Side-chain swaps in a minibinder against a thioredoxin domain-containing protein

The target was a thioredoxin domain-containing protein from Pseudomonadota, with the sequence: MQFGSLHQTAPNLRVQNWIDANGTPLDTPLKLSDLGEGYKIIYNFQHWCPGCHSRGFPTLRILHNALKDKGFGFAVIQTVFEDEDVNTFDKLRVNQEEYGLKIPFGHDVRLEGEDYPTFMQDYRTAGTPWFTVIDPDGKVVFADFRLDAKRFIEALGAEDVKLETA

The starting minibinder was: MREKIRELLKVLRELSRIMMERFKERGDKKAYDWADYYYRRYDRLAKKLEKGKATEEELERFLAGDGREEFEKLLKKALQ

A model of the two together, with the target as the first chain:
Amino acid sequence: MQFGSLHQTAPNLRVQNWIDANGTPLDTPLKLSDLGEGYKIIYNFQHWCPGCHSRGFPTLRILHNALKDKGFGFAVIQTVFEDEDVNTFDKLRVNQEEYGLKIPFGHDVRLEGEDYPTFMQDYRTAGTPWFTVIDPDGKVVFADFRLDAKRFIEALGAEDVKLETA
Amino acid sequence: MREKIRELLKVLRELSRIMMERFKERGDKKAYDWADYYYRRYDRLAKKLEKGKATEEELERFLAGDGREEFEKLLKKALQ
């Protein structure tokens, strides 16, 4: 089985419960179109996940700092496939504040009759931490556990942008 | 393949349990909690395999899994 939806049209989001950039619950589930018409970076985590804190969030902060003013949309999704009693909805705001990320955070769970959280199933992610990059045409152009933020920014031809030390 | 994964899970689960014991003895709550994370993760899949309930997809996700570096770091810390 090949993980990730690389080179495929990005599936619509089915994550039902979100907080906005300020921690306020959204009345309607976030759609990909809400992230703008440019590139989109979606990060998957679970609160109880060592790599999510040691690598995932630091990587996302570098990307966000470098690209937020370059037309990139950002979202974070807790794809809860383990330890549901720890990886709870309230952990969205805890991590949003901890890492200083003023972007939407979603809480993704299995729907009735499905084996995995909706994003994990639809995007075929292999676990957490996970990065998905969607281009302006709606195609998945990156899908993996590890995204080298510096190389990614360089590959996009971004102008010289000072990267903050994380 | 399933047989090898089962044996690997048994080893990883036991190493996780040993890490938990050592971090508990040292009073290192954060390290204990991360060792417990690994214990639960490996125990859950190992039990599914024993019951014939593990799907091919679950096993493939385990094999693709990222986090072996973090596990090895934690293990080295426990053995110091």

Every structure and binding outcome described here was predicted by computation, and none was measured.

The first mutant carried A64P/G65E, and predicted binding worsened sharply against the starting design, which served as the template. Binder Ala64, in helix 3, had rested against target Phe3, and Gly65, in the following loop, had grazed target Phe145. The mutant could not be placed reliably on the target. Proline can disrupt a helix and replacing glycine restricts a loop, so either swap might have been responsible. Neither was kept.

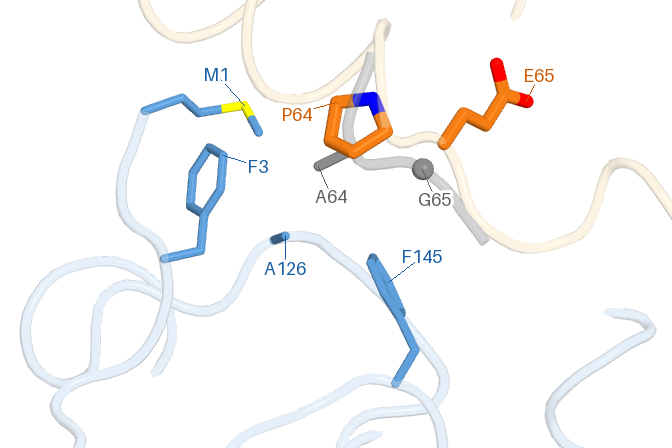
A64P/G65E near target Met1, Phe3, Ala126 and Phe145, with old side chains in gray, new ones in orange and target residues in blue. Only one of the repeated predictions is pictured each time, with dashes for its possible hydrogen bonds; the text goes by what most predictions agree on, which may be fewer bonds.

For D36V/A64R, our calculations indicated that the swaps favored complex formation. In binder helix 2, Asp36 had only brushed target Trp48, whereas valine packed against it. Arg64 exchanged the alanine's contact with target Phe3 for a salt bridge to target Asp144 and packing against target Phe145. A nonpolar group beside an indole and a positive charge beside a carboxylate both made chemical sense, but their contributions could not be separated. This mutant became the template.

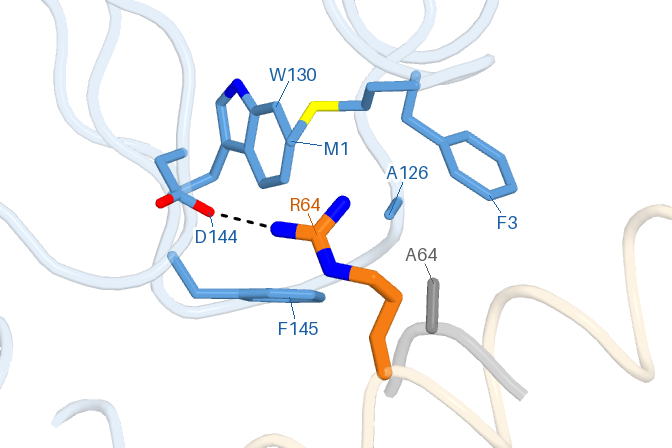
A64R with target Phe3, Ala126, Trp130, Asp144 and Phe145.

The binder bearing E69A underperformed the template in predicted binding. Glu69, in binder helix 4, had formed a salt bridge with target Arg146, while the short, uncharged alanine found no lasting contact. A backbone hydrogen bond between binder Asp33 and target Trp48 also disappeared, so the cost may not have been purely local. The swap was dropped.

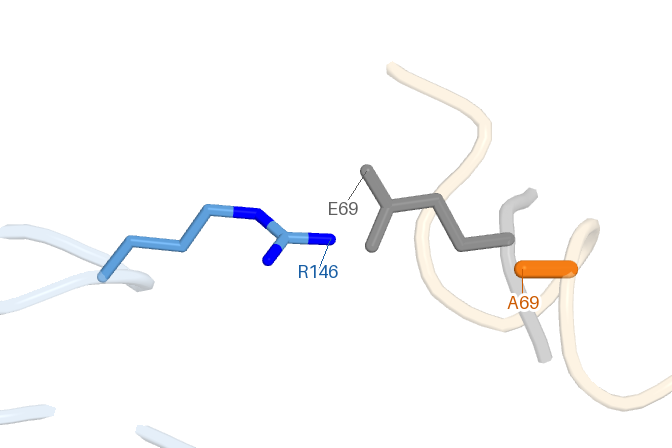
E69A beside target Arg146.

The E60V/E70W mutant was predicted to lose a great deal of affinity. Binder Glu60, in helix 3, had lain against target Phe3. Binder Glu70, in helix 4, had touched target Pro50 and Gly51, hydrogen-bonded to target Ser54 and paired with target Arg55. No dependable arrangement of the complex emerged. A bulky, neutral tryptophan probably suited that polar site poorly, although the valine may have contributed too, and the template stood.

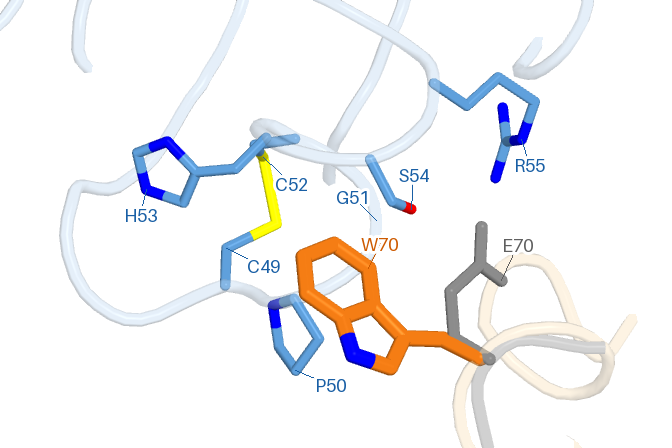
E70W overlaid on the template's pose, with the target stretch from Cys49 to Arg55.

With E60D as the only modification, the binder's computed affinity fell. The aspartate still met target Phe3 and also touched target Met1. Elsewhere, binder Arg40 gained a salt bridge to target Asp85, while binder Asp33 lost its backbone hydrogen bond to target Trp48. These mixed changes did not clearly explain why shortening the side chain by one methylene hurt. Glu60 was retained.

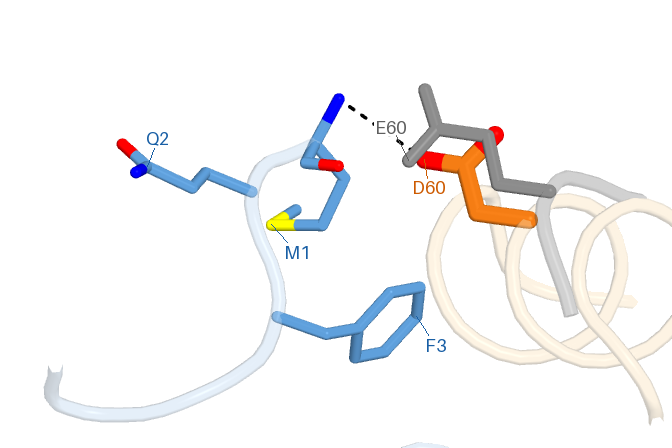
E60D with target Met1, Gln2 and Phe3.

The next mutant combined W34Y/E70R; its predicted affinity decreased greatly relative to the template. Trp34, in binder helix 2, had covered target Trp48, Cys49, Pro50 and His53, and tyrosine offered a smaller ring. Arginine at binder position 70 put a positive charge where glutamate had paired with target Arg55. Repulsion was a plausible cause, but with two swaps and no trustworthy model of the complex, it remained a guess. Both were discarded.

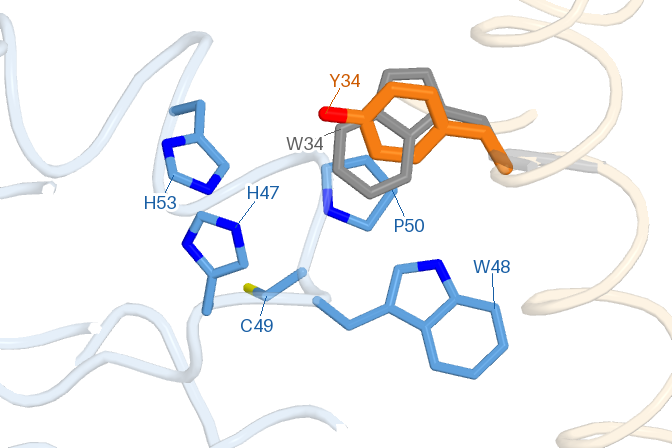
W34Y overlaid on the template's pose, with target His47, Trp48, Cys49, Pro50 and His53.

Modelled binding with E69Y worsened severely, and the swap was not kept. Tyrosine removed the charge that had linked binder Glu69 to target Arg146, and the binder's placement became uncertain. Alanine had removed the same charge at a smaller cost, which suggested that the large aromatic ring brought a difficulty of its own.

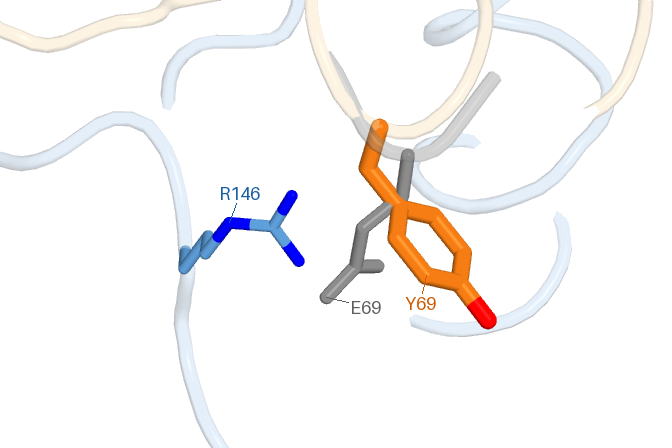
E69Y overlaid on the template's pose, beside target Arg146.

Our calculations indicated that D66F/E69V disfavored complex formation. Asp66, in the binder's loop, had bridged target Arg55 and Arg146 and leaned on target Phe145, while binder Glu69 had shared Arg146. Neither nonpolar replacement held a stable contact. Binder Arg64 gained packing against target Ala126, but binder Asp33 lost its bond to target Trp48, and binder Trp34 left target Trp48 and Cys49. Removing two acids from a basic patch probably accounted for the decline, and the template was unchanged.

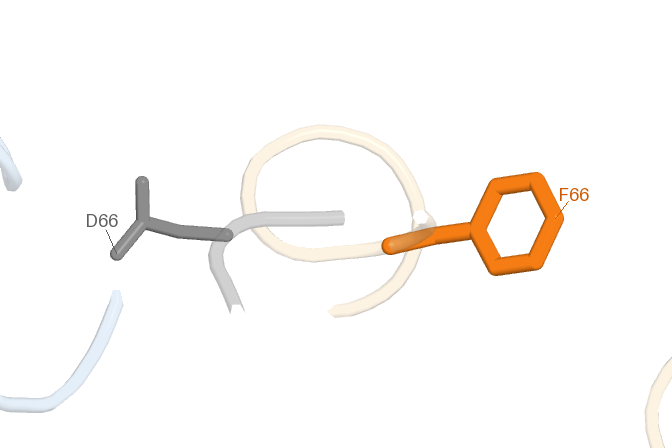
D66F with the old binder overlaid on the new pose and no target residue near enough to draw.

The binder bearing G65A outperformed the template in the predictions. The loop glycine had made no persistent contact, and alanine only skimmed target Phe145. Elsewhere, binder Arg40 reached target Asp85 and binder Arg64 settled against target Ala126, although binder Trp34 lost its packing with target Trp48, Cys49 and His53. Because alanine allows fewer backbone conformations than glycine, the benefit may have come from a steadier loop that seated the binder differently. This mutant became the template, now carrying D36V/A64R/G65A.

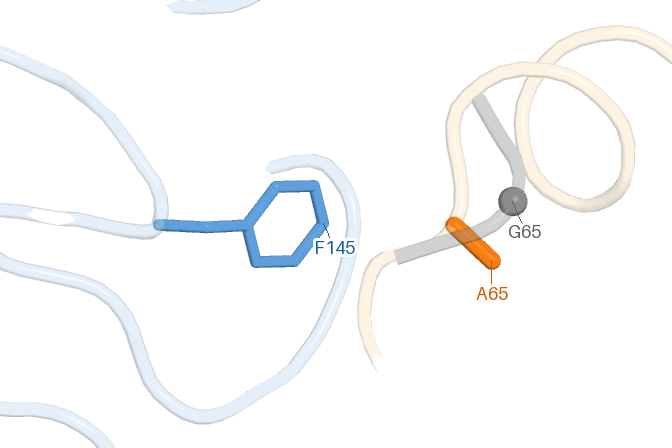
G65A beside target Phe145, with the old binder overlaid on the new pose.

The E69V mutant was predicted to keep roughly the affinity of this template. The salt bridge to target Arg146 gave way to a glancing touch, while binder Asp33 gained a hydrogen bond and packing with target Trp48, perhaps in compensation. The charge at binder position 69 thus appeared dispensable here. That cast suspicion on D66F in the earlier pair, though the template had changed in between. Valine brought no clear advantage and was not carried forward.

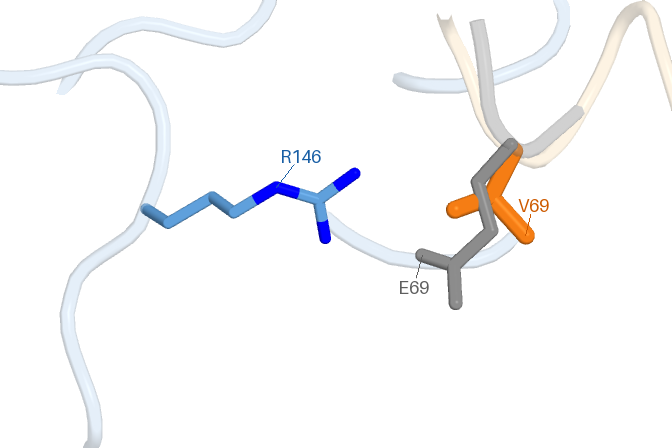
E69V beside target Arg146.

When the binder was modified by E70R alone, its computed affinity fell steeply. Glutamate had engaged target Gly51, Ser54 and Arg55, whereas arginine merely lay against Ser54. The binder shifted, and although its Trp34 regained target Trp48, it lost the links from its Asp33, Arg40 and Arg64 to target Trp48, Asp85 and Phe145, respectively. Charge reversal beside target Arg55 probably unsettled the wider interface. Glu70 stayed.

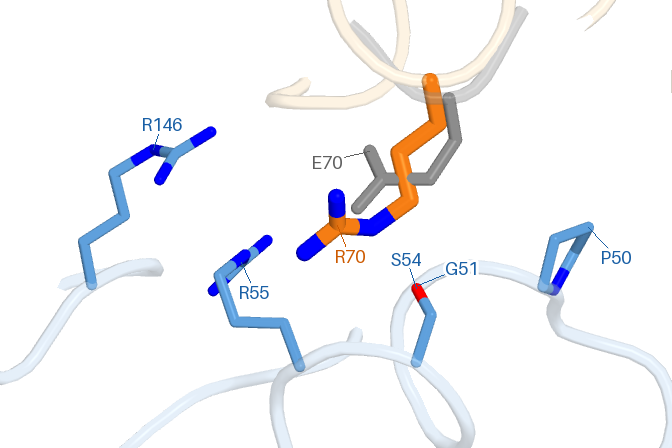
E70R with target Pro50, Gly51, Ser54, Arg55 and Arg146.

Another mutant placed R44Y in binder helix 2; predicted affinity decreased drastically relative to the template. Arg44 had formed salt bridges with target Glu82 and Asp83, neighbors in an acidic loop. The mutant yielded no credible bound structure, presumably because a neutral, stiffer tyrosine could not replace that charge pairing. The arginine was retained.

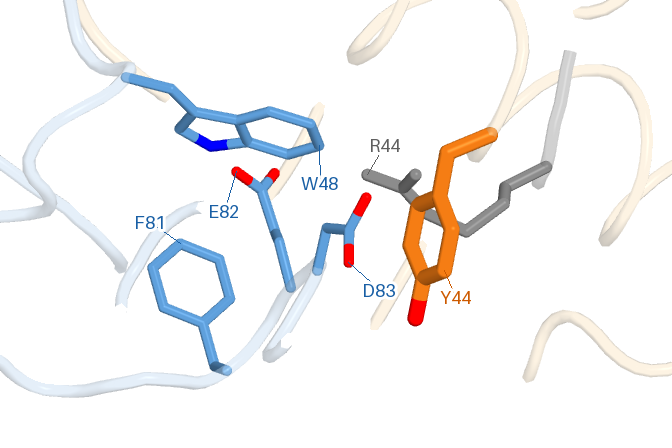
R44Y with target Trp48, Phe81, Glu82 and Asp83.

Predicted binding with Y38M worsened greatly, leaving the template in place. Tyr38, in binder helix 2, had packed against target Pro50, but methionine made no consistent contact. Binder Glu70 gained a salt bridge to target Arg146, yet binder Asp33, Arg40 and Arg44 lost their bonds to target Trp48, Asp85 and Asp83, respectively. Aromatic rings pack well against proline, and this one may have helped hold the whole helix in position.

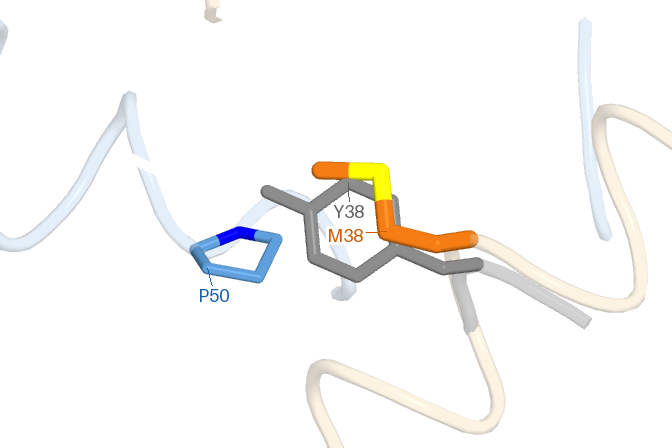
Y38M beside target Pro50.

For R40E/A65Q, our calculations indicated that complex formation was strongly disfavored. Arg40, in binder helix 2, had lain against target Trp48 while pairing with target Asp83 and Asp85, and binder Ala65 had lightly touched target Phe145. The mutant's position on the target could not be established. A glutamate facing two aspartates would be expected to repel them, though the larger glutamine might also have disturbed the binder's loop. Neither swap was adopted.

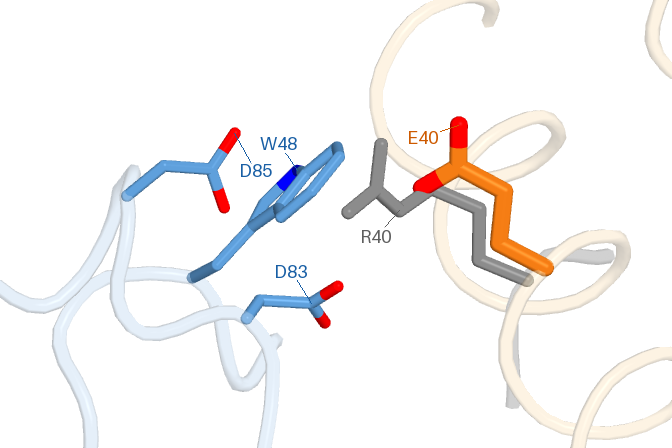
R40E overlaid on the template's pose, with target Trp48, Asp83 and Asp85.

The binder bearing E57L/R64W, both in helix 3, was predicted to underperform the template by a wide margin. Leu57 kept the glutamate's contacts with target Met1 and Tyr116 and added target Phe3. Trp64 still met target Phe3 and Phe145, but gave up target Ala126 and the salt bridge to target Asp144. Binder Asp33 and Val36 also lost their hold on target Trp48, as did binder Arg40 on target Asp85. Extra hydrophobic surface apparently could not make up for these losses, though neither swap was tested alone. The pair was dropped.

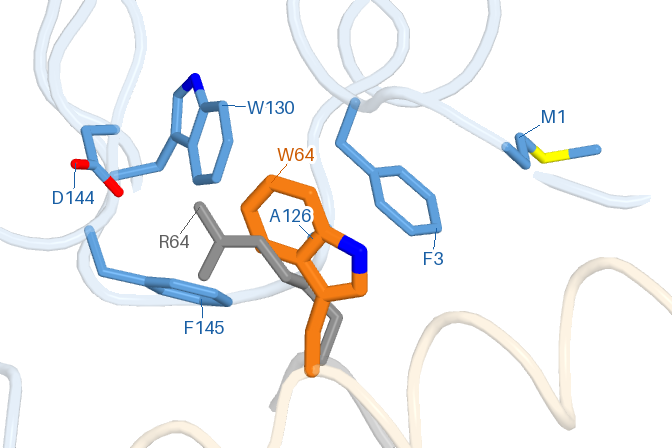
R64W with target Phe3, Ala126, Trp130, Asp144 and Phe145.

The E70Q mutant was computed to lose much of the template's affinity and was set aside. Glutamine preserved the hydrogen bond to target Ser54, but lost the salt bridge to target Arg55 and the contact with target Gly51. Again, binder Asp33 and Val36 lost their links to target Trp48, and binder Arg40 its link to target Asp85. Since glutamine is nearly the size of glutamate but neutral, this was the clearest sign that the position needed its negative charge.

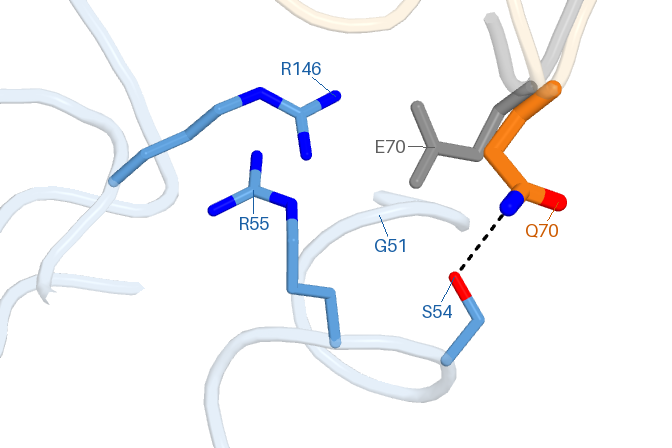
E70Q with target Gly51, Ser54, Arg55 and Arg146.

The best design overall carried D36V/A64R/G65A. It was predicted to bind far better than the starting design, and its interface was modelled with confidence. Its sequence was: MREKIRELLKVLRELSRIMMERFKERGDKKAYDWAVYYYRRYDRLAKKLEKGKATEEELERFLRADGREEFEKLLKKALQ

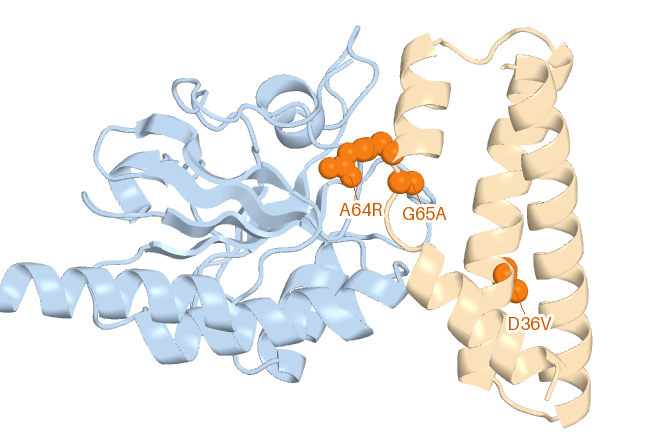
The whole final complex, with the target in pale blue, the binder in pale orange and the side chains changed by D36V/A64R/G65A as orange spheres.

Taken together, the predictions favored a binder that matched two oppositely charged patches on the target and packed against its exposed rings. The target's acidic loop of Glu82, Asp83 and Asp85 was met by binder Arg40, Arg41 and Arg44, of which only Arg44 was tested alone. The basic patch of target Arg55 and Arg146 called for acids on the binder, most clearly Glu70 and probably Asp66. Binder position 69 accepted valine in the later template, although alanine and especially tyrosine fared poorly in the earlier one.

Around target Trp48 and Pro50, the favored binder offered aromatic and nonpolar side chains: Tyr38, which methionine could not replace, together with Trp34, Val36 and the untested Tyr37. Along binder helix 3, Glu57, Glu60 and Arg61 covered the surface around target Met1, Phe3 and Tyr116, with glutamate preferred to aspartate at position 60. Binder Arg64, which arrived together with Val36, combined packing with a salt bridge to target Asp144, and a small alanine suited binder position 65. The predictions argued against neutralizing or reversing the main paired charges, against trading them for bulky aromatics and, more tentatively, against proline at binder position 64 or a long side chain at 65.